# Interface changes in a minibinder against the NTF2 domain of nuclear RNA export factor 1

The starting design is a 91-residue minibinder that rests its first and third helices against the NTF2 domain of nuclear RNA export factor 1 from Caenorhabditis elegans. All structures and outcomes described here are model predictions, untested by experiment.

Target sequence: LVEQFVTSYFDFYDGPDGQRTRRNLHNAYDADASTFSLTIEHLRGSSHARHHNDECFAQYAGVSHNVLKQERFARHRASRSARGAMDIAVALSKLPTSSHMRDTFIVDVFLQSNDLLGFTVQGLFCDGDLTQTPSPSFFSRSFLVSPRENDSVAVISDQLFI

Starting binder sequence: SFDFDDEIDYLEFMLEFLQDLLRDVREARMRRKLRGIIRKIRRQIRALRRGKRAGYASPRLQRDLERVIRQMHQVFQDFDAHNAREARRRQ

Folding the sequences together gives this model.
């Protein structure tokens, strides 16, 4: 189940039409309750030498400060979240196109109950940006999902660390 | 302080998202709702650009922005309910 979710999610996220297939991920989230957050270690100076694509992370930083919309006025924060499937899909579509390296994925289940399944996907990805020599970057993404009808799931919490 | 560029960017991305939804919708009532909110968002972006040039976000501009954002979310909820009805009908 987790493997099927991960395969399908990143097929849409990285899809051949880029951000158009990514927008369809609104279907994976709850219309009202779901949250997405993005945290960027690169902007805090930690291990900066391992990230060779500074232009790519600048695009992520721009989206990070725009994700939280509690009052809809500008907020200056290093970490943000979006709520509801529409706002989440739009936040994801602002992020650069990407190619996740599926053979690097490590999936760890941290919660399994009748009502909730929590797991983290870690691995490497590359941006499909205009950069000349893209280098892989590390990501860690935690999903909290709840069951739906027909053996599908809804993502309730999505936390992306890069 | 009020960040015009942030709000314009948000609305421009929402506009693209809603236009994508409109491409797949066939029911006339739902298409009309999507076209209507798309027009309101475009008008609001123009108002924000005028406020940016003036350097001032009037209380009216801010209230209008809030109203458009609420209406935009309501139209999405209507779309979500429409999709749910269509899925059940195809069973």
């Amino acid at each position: 189940l987790v493997e099927q979710f991960v395969t399908s999610y990143f097929d849409f996220y990285d899809g051949p039409d880029g951000q158009r297939t990514r927008r369809n991920l609104h279907n994976a989230y709850d219309a009202d309750a779901s949250t997405f957050s993005l945290t960027i270690e690169h902007l805090r100076g930690s291990s900066h030498a391992r990230h060779h694509n500074d232009e790519c992370f600048a695009q992520y930083a721009g989206v990070s400060h725009n994700v939280l919309k509690q009052e809809r006025f500008a907020r200056h924060r290093a970490s943000r979240s979006a709520r509801g499937a529409m706002d989440i899909a739009v936040a994801l579509s602002k992020l650069p196109t990407s190619s996740h390296m599926r053979d690097t994925f490590i999936v760890d289940v941290f919660l399994q109950s009748n009502d909730l399944l929590g797991f983290t996907v870690q691995g490497l990805f590359c941006d499909g940006d205009l950069t000349q020599t893209p280098s892989p970057s590390f990501f860690s993404r935690s999903f909290l999902v709840s069951p739906r009808e027909n053996d599908s799931v809804a993502v309730i919490s999505d936390q992306l660390f890069i | 302080s009020f960040d015009f560029d942030d709000e314009i960017d948000y609305l421009e991305f929402m506009l693209e998202f809603l236009q994508d939804l409109l491409r797949d919708v066939r029911e006339a009532r739902m298409r009309r709702k999507l076209r209507g909110i798309i027009r309101k968002i475009r008008r609001q972006i123009r108002a924000l650009r005028r406020g940016k040039r003036a350097g001032y976000a009037s209380p009216r501009l801010q209230r209008d922005l809030e109203r458009v954002i609420r209406q935009m979310h309501q139209v999405f909820q209507d779309f979500d309910a429409h999709n749910a009805r269509e899925a059940r009908r195809r069973q």

On binder helix 1, Phe13, Met14 and Phe17 cover the surface around target Met86 and Val90. To either side, binder Asp9 pairs with target Lys94, and binder Glu16 and Asp20 with target Arg23. From helix 3, binder Met72, His73 and Phe76 also meet target Met86, while binder Gln77 hydrogen-bonds to target Asp32.

## 1. F13Y, E16D and E66W

The mutant combining F13Y, E16D and E66W comes out far behind the starting design in the prediction. Originally, binder Phe13 lies against target Val90 and Lys94, binder Glu16 pairs with target Arg23, and binder Glu66 touches target Arg72. The model cannot place the mutant reliably, so contacts cannot show which change is responsible.

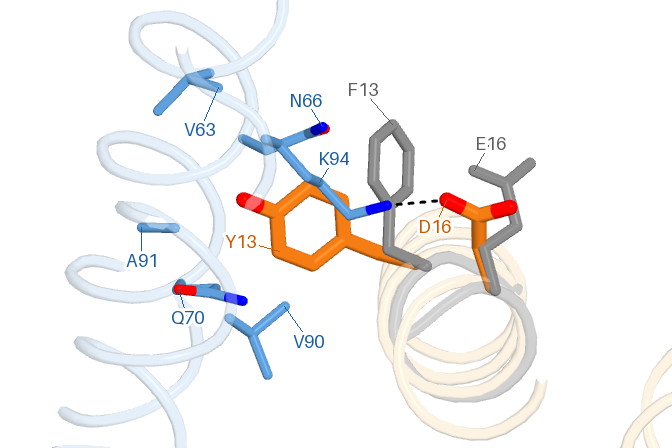
F13Y and E16D near target Val90 and Lys94, with the old binder laid onto the new pose (old side chains gray, new ones orange, target residues blue). These views use one predicted model apiece and draw its polar contacts as dashes; some don't hold up in repeat predictions, and the text doesn't count them.

## 2. Q62R and I69K

With Q62R and I69K, computed binding goes down from the start. On binder helix 3, position 62 makes no lasting target contact in either form, while Lys69 trades isoleucine's packing against target Arg72 for a hydrogen bond to target Asn66. The binder shifts, and added positive charge near an arginine may be unfavorable.

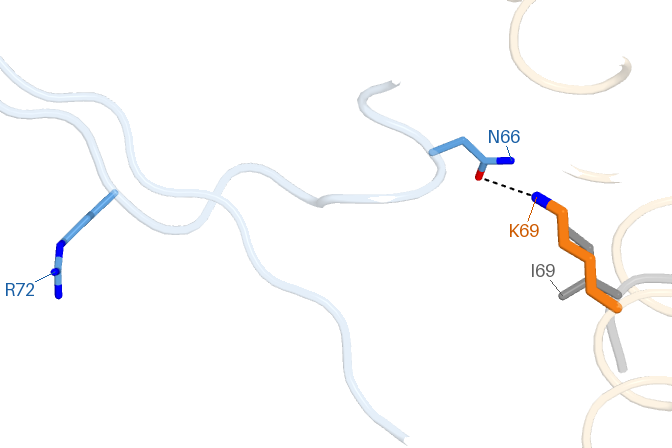
I69K with target Asn66 and Arg72.

## 3. D6N and Q62Y

Together, D6N and Q62Y are expected to hurt the starting design. Binder Asn6 settles against target Asn66, which the aspartate only grazes, and binder Tyr62 finds no steady partner. As the pose shifts, binder Asp20 gains a salt bridge to target Arg20, but binder Asp9 loses its bridge to target Lys94, possibly the costlier side of the exchange.

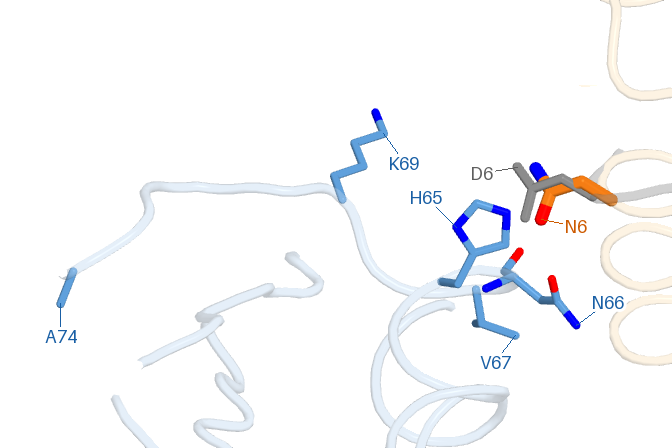
D6N with target Asn66 and Lys69.

## 4. Q77R

Q77R comes out far ahead of the start in the prediction and becomes the best design so far. On binder helix 3, glutamine's hydrogen bond to target Asp32 gives way to packing and a salt bridge. Arginine's length and positive charge probably suit this acidic loop residue. The pose also shifts, pairing binder Glu7 with the target's own Arg77, which may contribute.

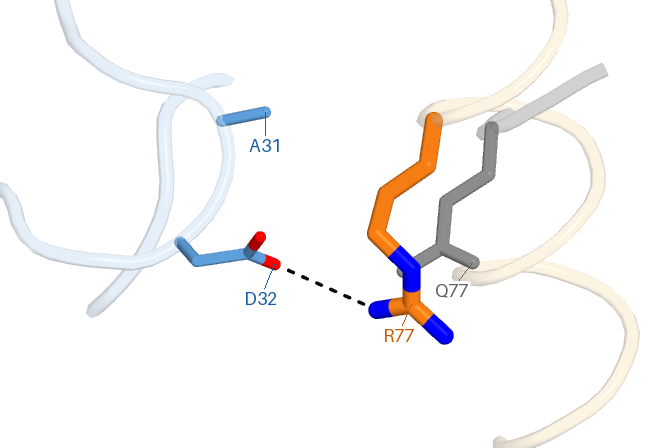
Q77R with target Ala31 and Asp32.

## 5. M14H

Adding M14H leaves computed binding about level, and the change is not kept. Binder His14 still lies against target Met86 and Val90, and replaces methionine's packing against target Asp87 with a hydrogen bond. In the shifted pose, new salt bridges to target Arg72 and Arg75 may offset losses such as the bridge from binder Glu16 to target Arg23.

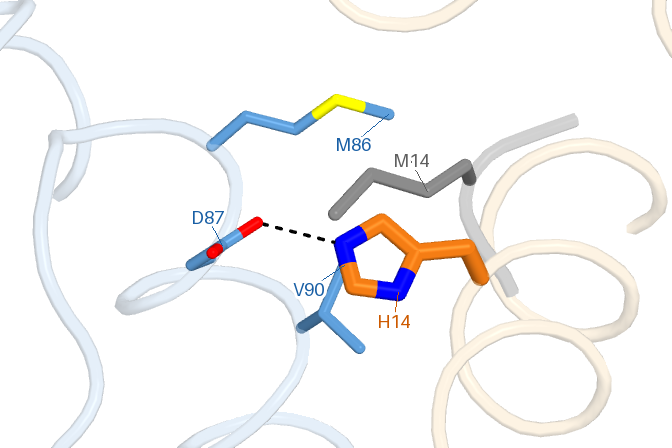
M14H with target Met86, Asp87 and Val90.

## 6. F13D and E16I

F13D with E16I makes the Q77R design more likely to bind, by the model, and both changes are carried forward. Binder Asp13 keeps the ring's contacts with target Val90 and Lys94 and adds a salt bridge to the lysine. Binder Ile16 gives up the bridge to target Arg23 and only brushes it. The new charge pair plausibly explains the gain, although neither change is tested alone.

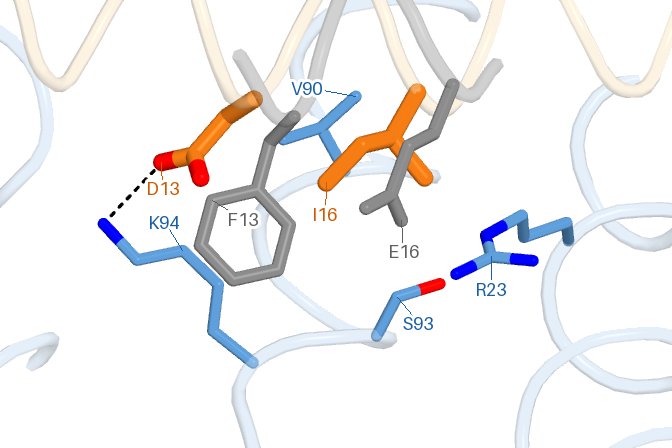
F13D and E16I with target Arg23, Val90 and Lys94.

## 7. L21H and F76A

Computed binding goes down when L21H and F76A are added to the best design so far. Binder position 21 only skims the target either way. Binder Phe76 spans target His26, Ala31, Ala85 and Met86, whereas alanine reaches only Met86, suggesting that the small side chain leaves this patch underfilled.

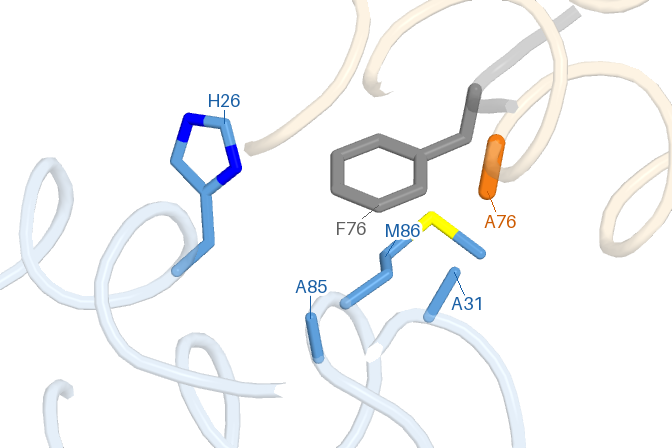
F76A with target His26, Ala31, Ala85 and Met86.

## 8. Y10D and F76H

The Y10D and F76H mutant falls far behind in the prediction. Binder Tyr10 lies against target Arg77 and hydrogen-bonds to target Asp87; aspartate turns instead to target Gln70 and Lys94. Binder His76 hydrogen-bonds to target His26 but loses target Ala31. A polar ring may fit this largely nonpolar patch poorly, though the two effects cannot be separated.

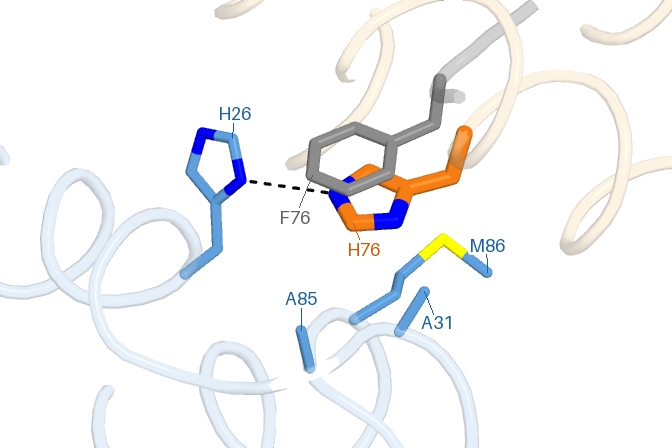
F76H with target His26, Ala31, Ala85 and Met86.

## 9. D80Q

D80Q is expected to make little difference and is not retained. Binder Asp80, on helix 3, only grazes target Ala31, while glutamine hydrogen-bonds to the backbone of target His26. That bond may merely replace one to water, or be offset by lost packing at binder Asp13 and Phe17.

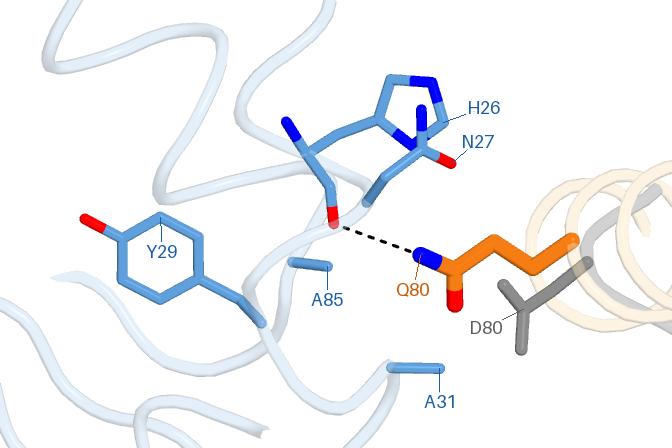
D80Q with target His26 and Ala31.

## 10. D9E, M14H and D24Q

With D9E, M14H and D24Q, computed binding goes up slightly, giving a new best design so far. In the preceding design, binder Asp9 and Asp24 have no steady partners. Their longer replacements reach the target, Glu9 forming a salt bridge to target Lys94 and Gln24 a hydrogen bond to target Asn24. Binder His14 again bonds to target Asp87. Since M14H alone is neutral in an earlier background, the small gain may come from the other changes or the combination.

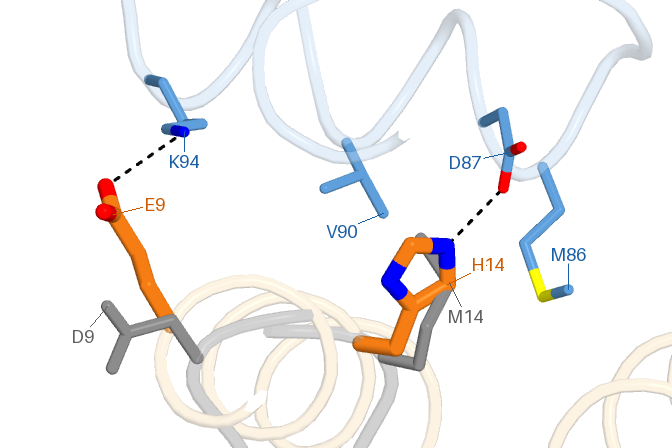
M14H and D9E with target Met86, Asp87, Val90 and Lys94.

## 11. F76Y and Q91R

F76Y and Q91R make this updated design far less likely to bind, by the model. Binder Tyr76 keeps target Met86 but loses target His26, Ala31 and Ala85. Binder Arg91, at the chain's end, gains only a glancing contact with target Asn150. The likelier cause is therefore the added hydroxyl, which the patch may not accommodate.

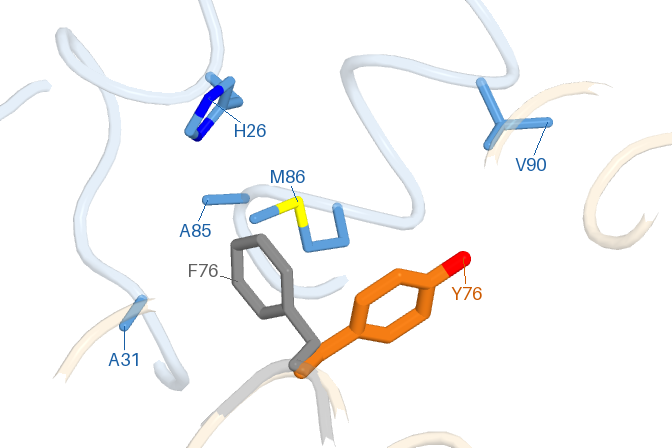
F76Y with target His26, Ala31, Ala85 and Met86.

## 12. D5E, I69K and F76A

In the prediction, the mutant with D5E, I69K and F76A comes out behind the best design so far. Binder position 5 stays unengaged, and position 69 moves from grazing target Arg77 to grazing target Asn66. Binder Ala76 again retains only target Met86, and the shifted pose separates binder Glu7 from target Arg77. Loss of the phenyl ring is a plausible contributor.

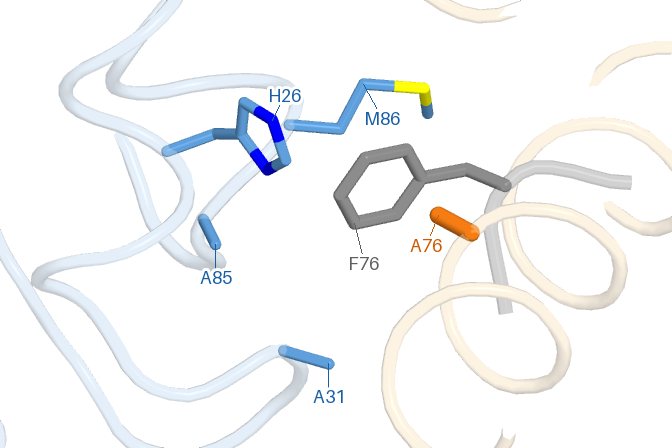
F76A with target His26, Ala31, Ala85 and Met86.

## 13. E7Q and Y10E

E7Q and Y10E leave computed binding essentially unchanged and are set aside. Binder position 7 loses its salt bridge to target Arg77. Binder Glu10 gives up tyrosine's contacts with target Arg77 and Asp87 and takes over from binder Glu9 in pairing with target Lys94. Tyrosine thus appears replaceable here, which points tentatively to F76H as the larger problem in mutant 8.

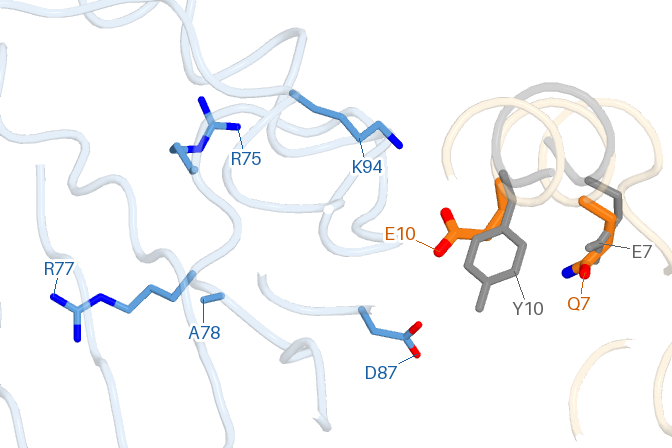
Y10E and E7Q with target Arg77, Asp87 and Lys94.

## 14. H14N and M72Y

H14N and M72Y together are expected to hurt greatly. Binder Asn14 still touches target Met86 but lacks histidine's packing against target Val90 and hydrogen bond to target Asp87. Binder Tyr72, like the methionine, rests on target Met86. Asparagine may be too short, or tyrosine too bulky, for this central part of the interface.

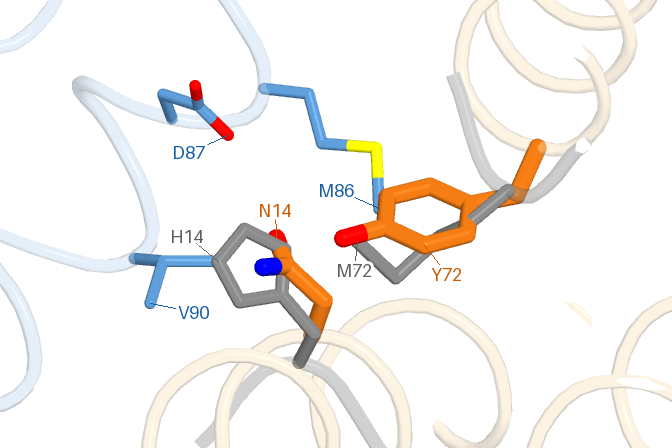
H14N and M72Y with target Met86, Asp87 and Val90.

## 15. D13Q and D80M

With D13Q and D80M, the design is less likely to bind, by the model. Binder Gln13 still touches target Lys94 but loses the salt bridge and its contact with target Val90; binder Glu9 also loses its bridge. Binder position 80 remains peripheral. The result is consistent with a preference for negative charge beside target Lys94.

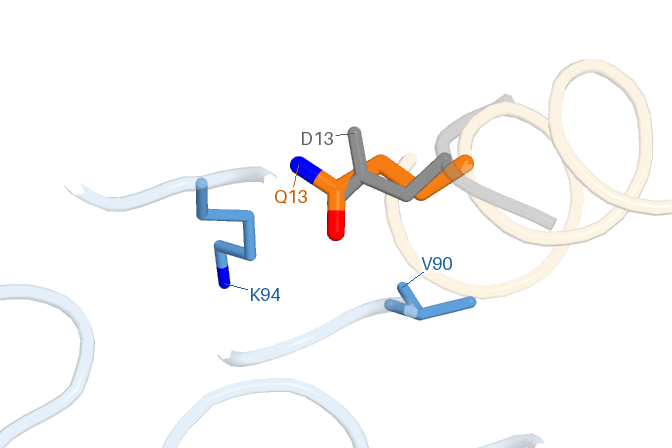
D13Q with target Val90 and Lys94.

## The resulting design and the target's preferences

The best design overall is mutant 10, which carries D9E, F13D, M14H, E16I, D24Q and Q77R. It comes out far ahead of the start in the prediction, with a confidently modelled interface.

Final binder sequence: SFDFDDEIEYLEDHLIFLQDLLRQVREARMRRKLRGIIRKIRRQIRALRRGKRAGYASPRLQRDLERVIRQMHQVFRDFDAHNAREARRRQ

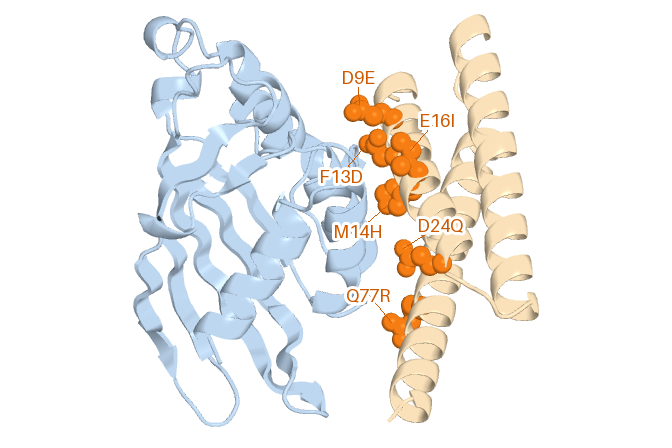
The final complex, with the target pale blue, the binder pale orange and side chains that differ from the start as orange spheres.

The predictions favor a nonpolar center around target Met86, bordered by complementary charges. The clearest preference is for arginine at binder position 77, opposite target Asp32. Acidic side chains at binder positions 9 and 13, facing target Lys94, also appear favorable, although that evidence comes from combined changes.

In the center, the models favor phenylalanine at binder position 76, and either methionine or histidine at position 14 to reach both target Met86 and Val90. Binder Phe17, Asp20, His73 and Phe79 also support the modelled interface but are never varied.

The predictions argue against alanine, histidine or tyrosine at binder position 76, lysine at 69, and asparagine at 14 combined with tyrosine at 72. None of these is tested alone, but every mutant that replaces binder Phe76 has lower computed binding.